# Designing a nanobody against dihydrodipicolinate reductase

The target is dihydrodipicolinate reductase from Paracoccaceae, possibly a single domain of it: MKKLFLVACISASIASFGTAQADETETIKQAISGKTIVSGTAEIKLSKNGRMTGKAGSTTYKGAWTVRDGKFCRTITEPKKWAGTECQPTKLGGGIISLTGRNGPADWAIK

The starting nanobody, numbered sequentially along its chain, is: DVQLVESGGGLVQPGGSLRLSCAASESISNIKLIAWYRQGPGEQRELVAVIISQSSTNYADSVKGRFTISRDNAKNMVYLLMSNLRPEDTAVYYCNRGRNAPWGQGTQVTVSS

Predicted complex (target, then binder):
């Protein structure tokens, strides 16, 4: 729980929630929009228009991405056997975006 | 499966230097991200340095200017050169492919007078 100290206000509850969440989401979007992220041997190209293409080994996949409520969300549309949407808790820092999946956090470098 | 084995740790005085090695069991030329992490007593494992491709690097603020990560694809090695060591650098150091592989045993670095 992080507090932001600003000049005195009793109504911090609403402003804190909306402002902090919106800033985090926009900060993540700005860091990765139009970029490629890489981890291990995998890579994902994140187009500014929200399109996503990726490679995992010899398999390519396509879909869409967005950032919502501080989470990285991706929807795979091809191949069909991987189709679906997943939103992953996200931590940004030092040119790295950490995405938390079923197997725990994974670090992705932003290129 | 690529295995990553850490070595080169030891006991060193404050202000000293060490070079850690991360030896891979297979070629690392296709691995796009390799990083060093450390875990101090009672702490969670934290990212220390990352090398992306051949030349792009990033560092935790606490080690910038003191630590250098590098890779030698011909030898399948990744290195962490640590300079001006401080007691707070005391930890077990690990290398990994962005947390995408099993962790090795690590190598202990102890900085003490």
């Amino acid at each position: 729980m992080k507090k932001l100290f600003l000049v005195a206000c009793i109504s911090a509850s609403i402003a804190s929630f909306g402002t902090a969440q919106a800033d985090e989401t926009e900060t993540i979007k700005q860091a990765i929009s139009g970029k490629t992220i890489v981890s291990g041997t995998a890579e994902i190209k994140l187009s500014k228009n929200g399109r996503m293409t990726g490679k995992a080994g010899s398999t390519t996949y396509k879909g869409a991405w967005t950032v919502r409520d501080g989470k990285f969300c991706r929807t795979i549309t091809e191949p069909k056997k991987w189709a679906g949407t997943e939103c992953q808790p996200t931590k940004l820092g030092g040119g790295i975006i950490s995405l938390t999946g079923r197997n725990g956090p994974a670090d992705w470098a932003i290129k | 499966d690529v295995q990553l084995v850490e070595s080169g740790g030891g006991l060193v005085q404050p202000g000293g230097s060490l070079r850690l090695s991360c030896a891979a069991s297979e070629s690392i030329s296709n691995i796009k991200l390799i990083a060093w992490y450390r875990q101090g007593p009672g702490e969670q494992r934290e990212l220390v340095a990352v090398i992306i491709s051949q030349s792009s690097t990033n560092y935790a603020d606490s080690v910038k200017g003191r630590f250098t990560i590098s890779r030698d694809n011909a030898k399948n090695m990744v290195y962490l050169l640590m300079s001006n060591l401080r007691p707070e650098d005391t930890a077990v150091y690990y290398c990994n492919r962005g947390r995408n592989a099993p962790w090795g045993q690590g190598t202990q670095v102890t900085v003490s007078s």

All structures and binding changes here come from a computer model's assessment of each variant's interface, and none is measured.

1. If the starting design, our first incumbent, acquires Lys32His + Leu33Ser, which way is binding predicted to move? Downward, most likely. In the incumbent's CDR1, Lys32 lies against the target's Val38 and Thr41, forms a backbone hydrogen bond with Gly40 and makes a salt bridge with Glu43. Its neighbour Leu33 rests on the target's Trp108 and Ala109. The model cannot place the variant reliably. Histidine is shorter than lysine and mostly uncharged, while serine offers little nonpolar surface, so either substitution could be responsible.

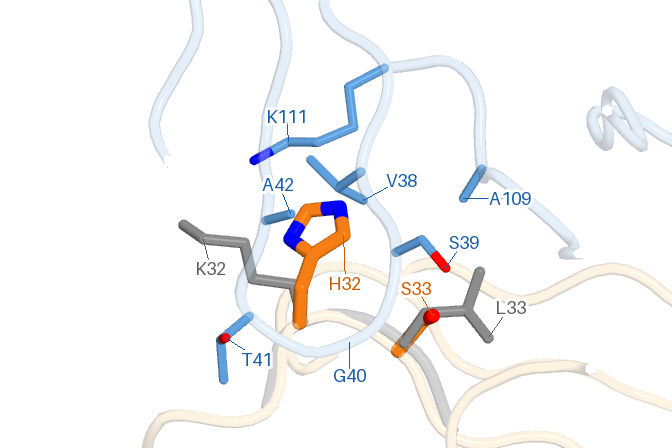
Lys32His + Leu33Ser laid onto the incumbent's pose near the target's Val38, Gly40, Thr41 and Ala109, with old side chains in gray, new ones in orange and target residues in blue. Here and below, any dashes link polar atoms that lie close in one sampled model; a bond that most other predictions lack is treated as absent in the text.

2. Is Asn58Tyr a predicted gain or loss for binding? Seemingly a gain. Asn58, in the binder's CDR2, touches the target's loop residue Gly94 and hydrogen-bonds to its backbone. Tyrosine gives up that bond but keeps the contact and also reaches the target's Ile96. An aromatic ring against a nonpolar side chain is plausibly worth more here than the hydrogen bond, which has to compete with water. The Tyr58 design becomes the incumbent.

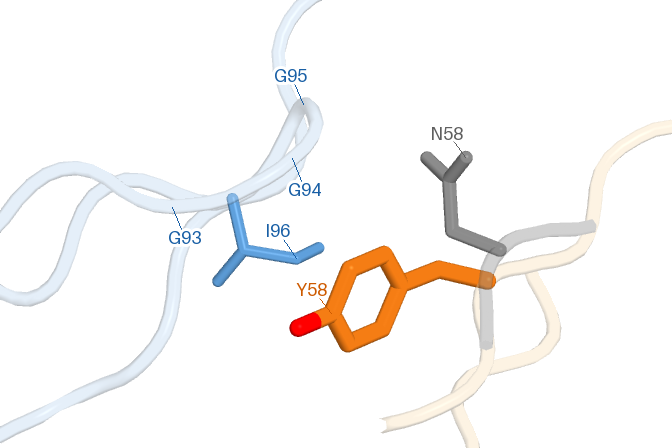
Asn58Tyr beside the target's Gly93, Gly94, Gly95 and Ile96.

3. Is the Ile52Val version expected to be a better binder than the incumbent? No, they are on par. Ile52, also in CDR2, sits against the target's Val38 and Ala109. Valine, one carbon smaller, keeps Ala109 and meets Lys111 in place of Val38. Both side chains are branched and hydrophobic, and the exchange of neighbours seems to be an even one. The incumbent keeps Ile52.

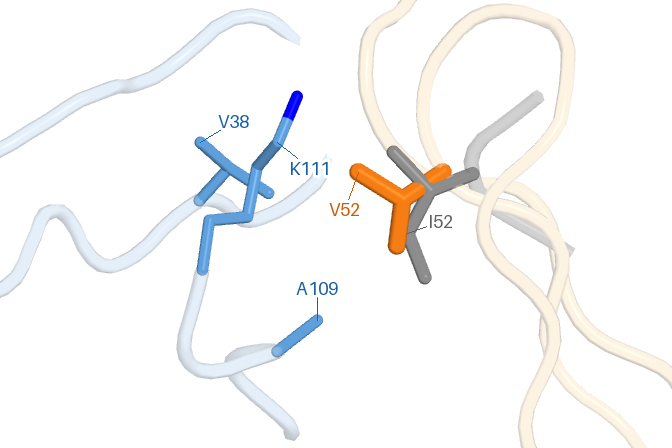
Ile52Val with the target's Val38, Ala109 and Lys111.

4. With Gly98Asn, would the modelled binder hold the target more firmly? No, less firmly. Gly98, in CDR3, makes a backbone-to-backbone hydrogen bond with Asp107 on a target strand. Asn98 loses that bond and only grazes the target's Ser39 and Ala106, and the binder's Asn100 lets go of Ser39 as well. Glycine's small size and flexibility probably allow a close approach that is harder with a side chain attached. Gly98 stays.

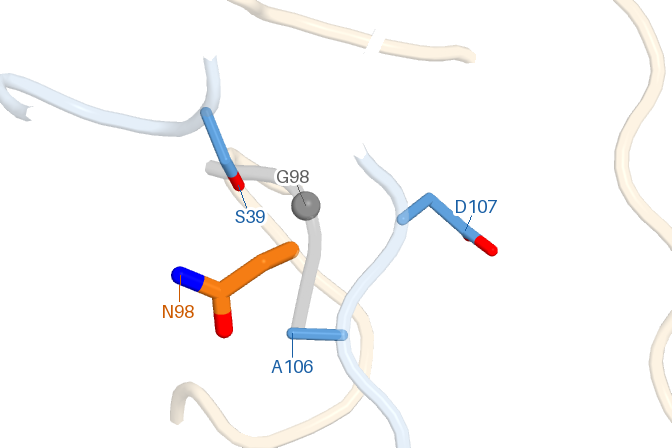
Gly98Asn next to the target's Ser39, Ala106 and Asp107.

5. Does Ser56Leu + Arg99Ile outperform the incumbent in predicted binding? No, it underperforms by a wide margin. Ser56, in CDR2, has no consistent contact with the target. Arg99, in CDR3, lies along the target's Pro105, Ala106 and Asp107 and forms a salt bridge with the last of these. No dependable complex emerges for the variant. Isoleucine cannot pair with aspartate, which makes position 99 the likelier cause, though the substitutions are not tested apart. Neither is kept.

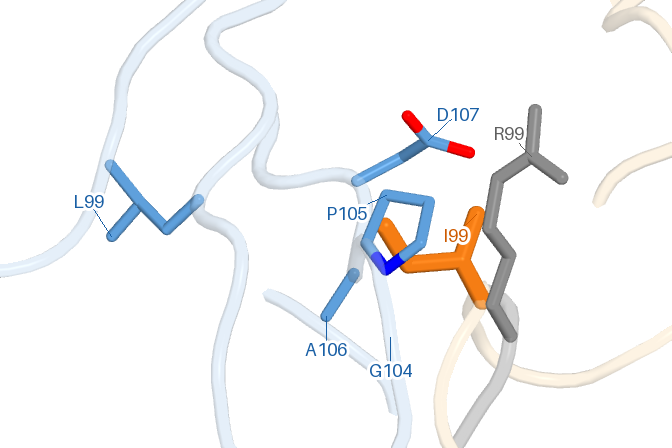
Arg99Ile laid onto the incumbent's pose near the target's Pro105, Ala106 and Asp107.

6. Suppose the incumbent takes on Leu33Asp + Arg99Phe: where does computed binding go? Most likely a long way down. The incumbent's Leu33 nestles against the target's Ser39, Trp108 and Ala109, with its backbone bonded to Gly40. The variant's position on the target is too uncertain to read new contacts from. Aspartate brings a negative charge to a largely nonpolar spot close to the target's Asp107, while phenylalanine removes the positive charge that paired with that residue. Both could hurt, and the incumbent stands.

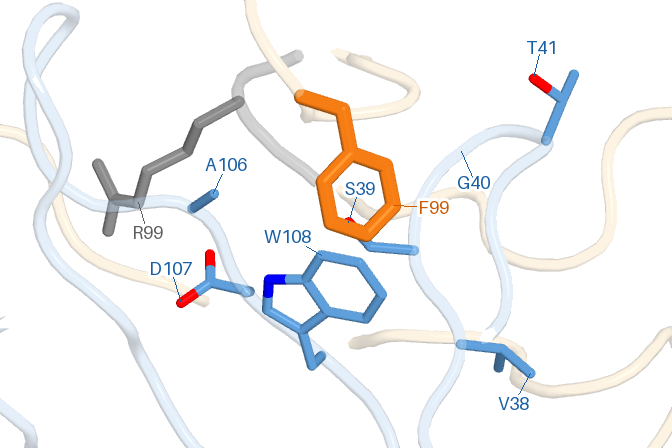
Arg99Phe laid onto the incumbent's pose, with target residues including Ser39, Ala106, Asp107 and Trp108.

7. Does the model count Asn100Leu as a gain or a loss for binding? Apparently a loss. Asn100, in CDR3, hydrogen-bonds to the target's Ser39. Leucine is similar in size, but its side chain can neither donate nor accept a hydrogen bond, and the model no longer settles on a binding arrangement. Since this substitution comes alone, it suggests that the polar amide matters, at the interface or in shaping the loop. Asn100 is retained.

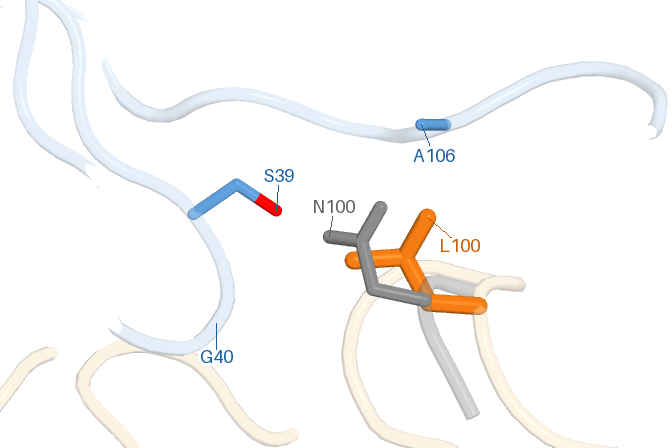
Asn100Leu near the target's Ser39, Gly40 and Ala106.

8. Is the Asn30Thr + Leu33Gln version predicted to bind better than the incumbent? No, it is a much poorer binder. Asn30, in CDR1, only brushes the target's Thr41, whereas Leu33 is tucked against Ser39, Trp108 and Ala109. The variant yields no trustworthy placement. Like serine and aspartate before it, glutamine makes position 33 polar, which hints that hydrophobic character is needed there. Each of these comes with a second substitution, however, so the case is circumstantial. The pair is dropped.

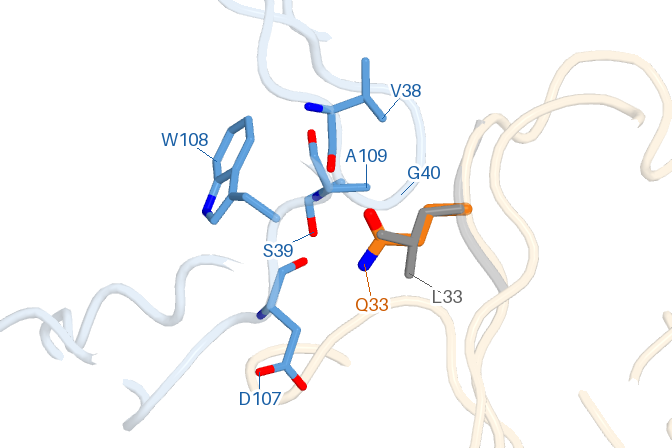
Leu33Gln laid onto the incumbent's pose among the target's Val38, Ser39, Asp107, Trp108 and Ala109.

9. Would Leu33Met + Arg97Ser give the binder a firmer predicted hold? Yes, a far firmer one. Met33 keeps leucine's contact with the target's Ser39 and its backbone bond to Gly40, but lies against Val38 and Asp107 instead of Trp108 and Ala109. In CDR3, Ser97 makes the same backbone bond to the target's Gly40 that Arg97 did. Flexible, unbranched methionine may fit better between the target's strands, and losing a bulky arginine may relieve crowding. The credit cannot be divided, and both substitutions enter the new incumbent.

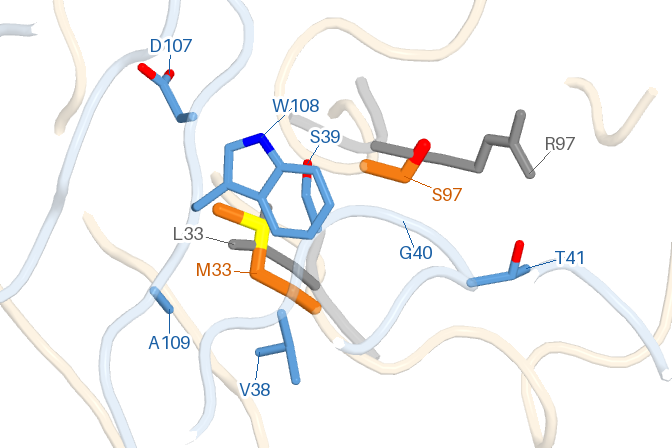
Leu33Met + Arg97Ser with the target's Val38, Ser39, Gly40, Asp107, Trp108 and Ala109.

10. In the model, does Ile52Thr + Tyr58Asn outperform the incumbent at binding? No, it underperforms. Ile52 now touches the target's Val38, Ala109 and Lys111, and the more polar threonine keeps only Lys111. Asn58 meets the target's Gly94 and Gly95 but lacks tyrosine's reach to Ile96. Elsewhere, the binder's framework residue Leu47 gains Gly94, Ile31 leaves Gly40, and Met33 exchanges Asp107 and its Gly40 bond for Trp108 and Ala109. Reduced nonpolar contact in CDR2 is a reasonable explanation, and the incumbent is unchanged.

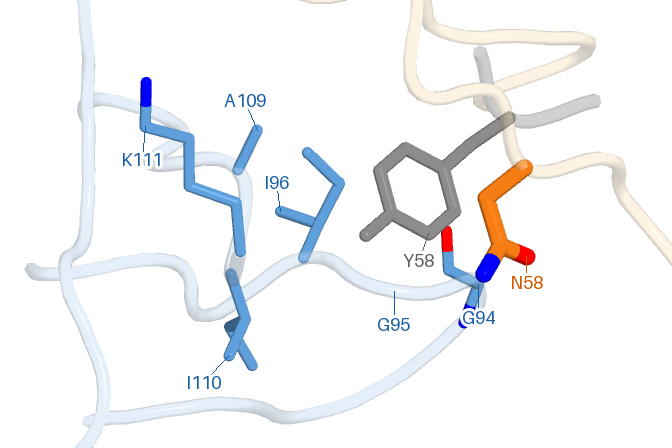
Tyr58Asn near the target's Gly94, Gly95 and Ile96.

11. If the incumbent picks up Val50Thr + Arg99Tyr, which direction is binding expected to take? Downward, in all likelihood. Val50, in CDR2, presses on the target's Ile96, while threonine only skims Ile96 and Ala109. Tyr99 has no salt bridge with the target's Asp107, and instead rests on Ser39 and Trp108 with a backbone hydrogen bond to Ser39. The binder's Gly98 loses its bond to Asp107, and Met33 gains Ala109 but loses Asp107 and its Gly40 bond. The new aromatic contacts apparently fail to cover these losses, so neither substitution is adopted.

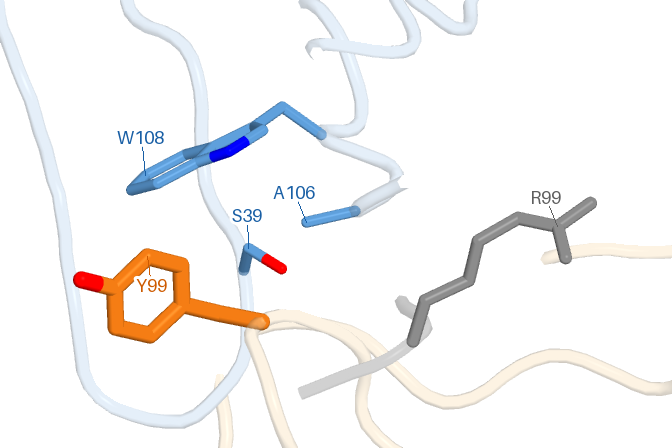
Arg99Tyr by the target's Ser39, Ala106 and Trp108, with the incumbent laid onto the variant's pose.

12. Is Arg99Ser a gain or a loss in computed binding? Seemingly a large loss. Serine is too short to follow arginine along the target's Pro105, Ala106 and Asp107, and it has no charge for the salt bridge. Its backbone bonds to the target's Ser39, while the binder's Asn100 loses its own bond to that residue. With position 99 changed alone, this is direct support for arginine, probably for both its reach and its charge. Arg99 remains.

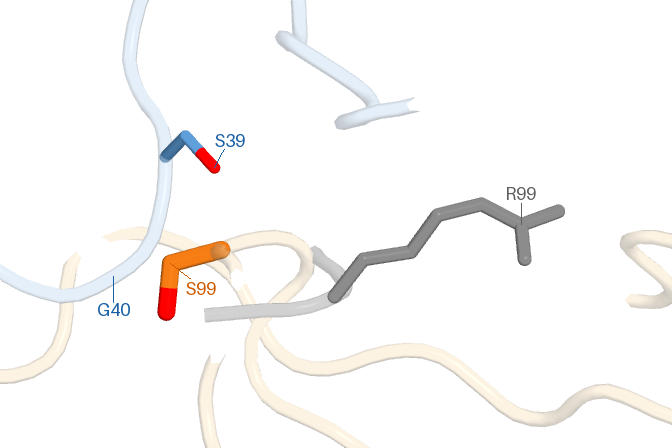
Arg99Ser by the target's Ser39 and Gly40, with the incumbent laid onto the variant's pose.

13. Does the model rate Met33Ile + Ile52Val a better binder than the incumbent? No, a far poorer one. The incumbent's Met33 touches the target's Val38, Ser39 and Asp107, and Ile52 also leans on Val38. The variant cannot be positioned with any certainty. Ile52Val alone made little difference in round 3, so suspicion falls on Ile33, whose branch next to the backbone may fit badly. That earlier test had Leu33 and Arg97 in place, though, so a joint effect is possible. Both are set aside.

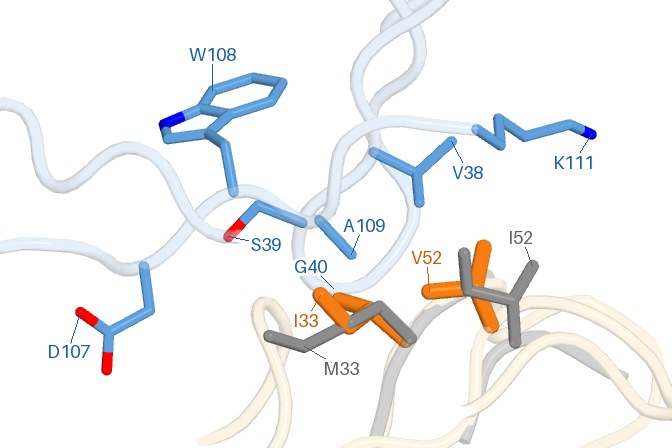
Met33Ile + Ile52Val laid onto the incumbent's pose near the target's Val38, Ser39, Asp107, Ala109 and Lys111.

14. With Met33Tyr, is the binder predicted to grip the target more firmly? No, much less firmly. Tyrosine touches the target's Ser39, Asp107, Trp108 and Ala109, but gives up Val38 and the backbone bond to Gly40. The binder's Lys32 also slips off Thr41, and Arg99 no longer lies snugly along Pro105 and Asp107, although Asn100 finds the target's Asn103. The rigid ring seems too bulky to fit without displacing its neighbours. Met33 is kept.

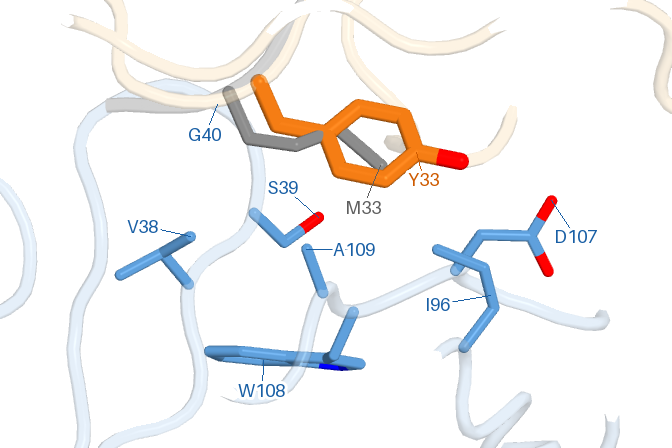
Met33Tyr among the target's Val38, Ser39, Gly40, Asp107, Trp108 and Ala109.

15. Is Ile31Leu + Tyr58Gly expected to outperform the incumbent at binding? Yes, it outperforms. Leu31, in CDR1, touches the target's Gly40 just as isoleucine did. Gly58 loses Ile96 and has only a faint contact with Gly94, while the binder's Leu47 comes up against Gly94 and Met33 gains Ala109 but loses its Gly40 bond. These contacts do not explain the gain well, since similar shifts accompany the loss in round 10. Tyrosine is evidently dispensable in this combination, and the pair passes into the new incumbent.

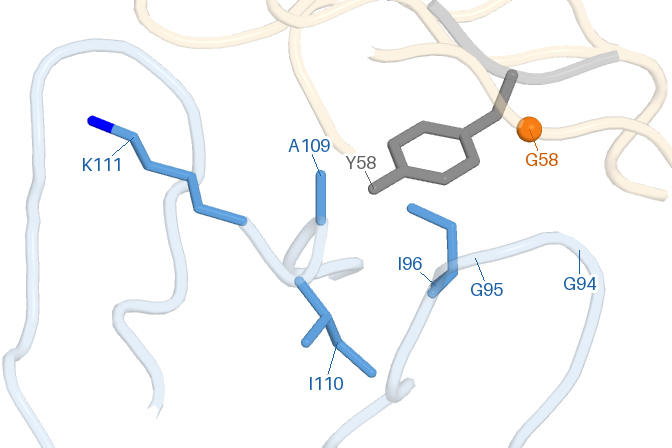
Tyr58Gly near the target's Gly94, Gly95 and Ile96.

16. Should the incumbent acquire Arg99Trp, which way would modelled binding move? Probably downward. Tryptophan behaves much like tyrosine in round 11, resting on the target's Ser39 and Trp108 with a backbone bond to Ser39. Arginine's salt bridge with Asp107 and its contact with Pro105 disappear. The binder's Gly98 and Met33 also lose Asp107, and Leu31 leaves Gly40, though Met33 gains Ile96. A large ring seems a poor substitute for the charge pairing, and the incumbent keeps Arg99.

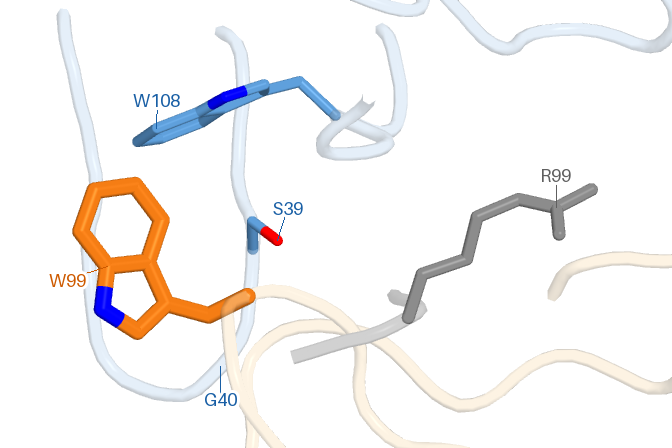
Arg99Trp by the target's Ser39, Gly40 and Trp108, with the incumbent laid onto the variant's pose.

The best design overall comes from round 15 and differs from the start by Ile31Leu + Leu33Met + Asn58Gly + Arg97Ser. It is predicted to bind far better than the starting nanobody, and the model is confident in its interface.

Its sequence is: DVQLVESGGGLVQPGGSLRLSCAASESISNLKMIAWYRQGPGEQRELVAVIISQSSTGYADSVKGRFTISRDNAKNMVYLLMSNLRPEDTAVYYCNSGRNAPWGQGTQVTVSS

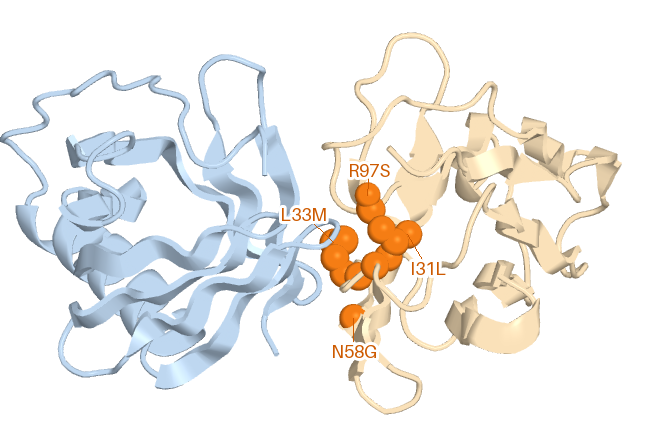
The whole final complex, with the target in pale blue, the binder in pale orange and the side chains that differ from the start as orange spheres.

For this target, the predictions favor a binder that engages both the Val38 to Glu43 segment and the strand around Asp107. The target's Asp107 takes a salt bridge from the binder's Arg99, a backbone bond from Gly98 and a hydrogen bond from the framework's Tyr37. On the other segment, the binder's Asn100 bonds to Ser39, the backbones of Lys32 and Ser97 bond to Gly40, and Lys32 pairs with Glu43. The evidence is strongest for arginine at 99, glycine at 98 and asparagine at 100, since Tyr37 is never varied and Lys32 changes only as part of a pair.

Between those segments, the predictions favor a flexible hydrophobic side chain at binder position 33, with methionine alongside Ser97 the best combination tried. They also favor nonpolar residues at 47 and 50 against the target's Ile96, and isoleucine or possibly valine at 52 against Ala109. Position 58 is more open, with tyrosine doing well and glycine doing better when paired with Leu31. The changes to avoid are replacing Arg99, adding a side chain at 98, putting leucine at 100 and crowding 33 with an aromatic ring. On the weaker evidence of paired substitutions, the predictions also discourage isoleucine at 33 and polar residues at 33, 50 or 52.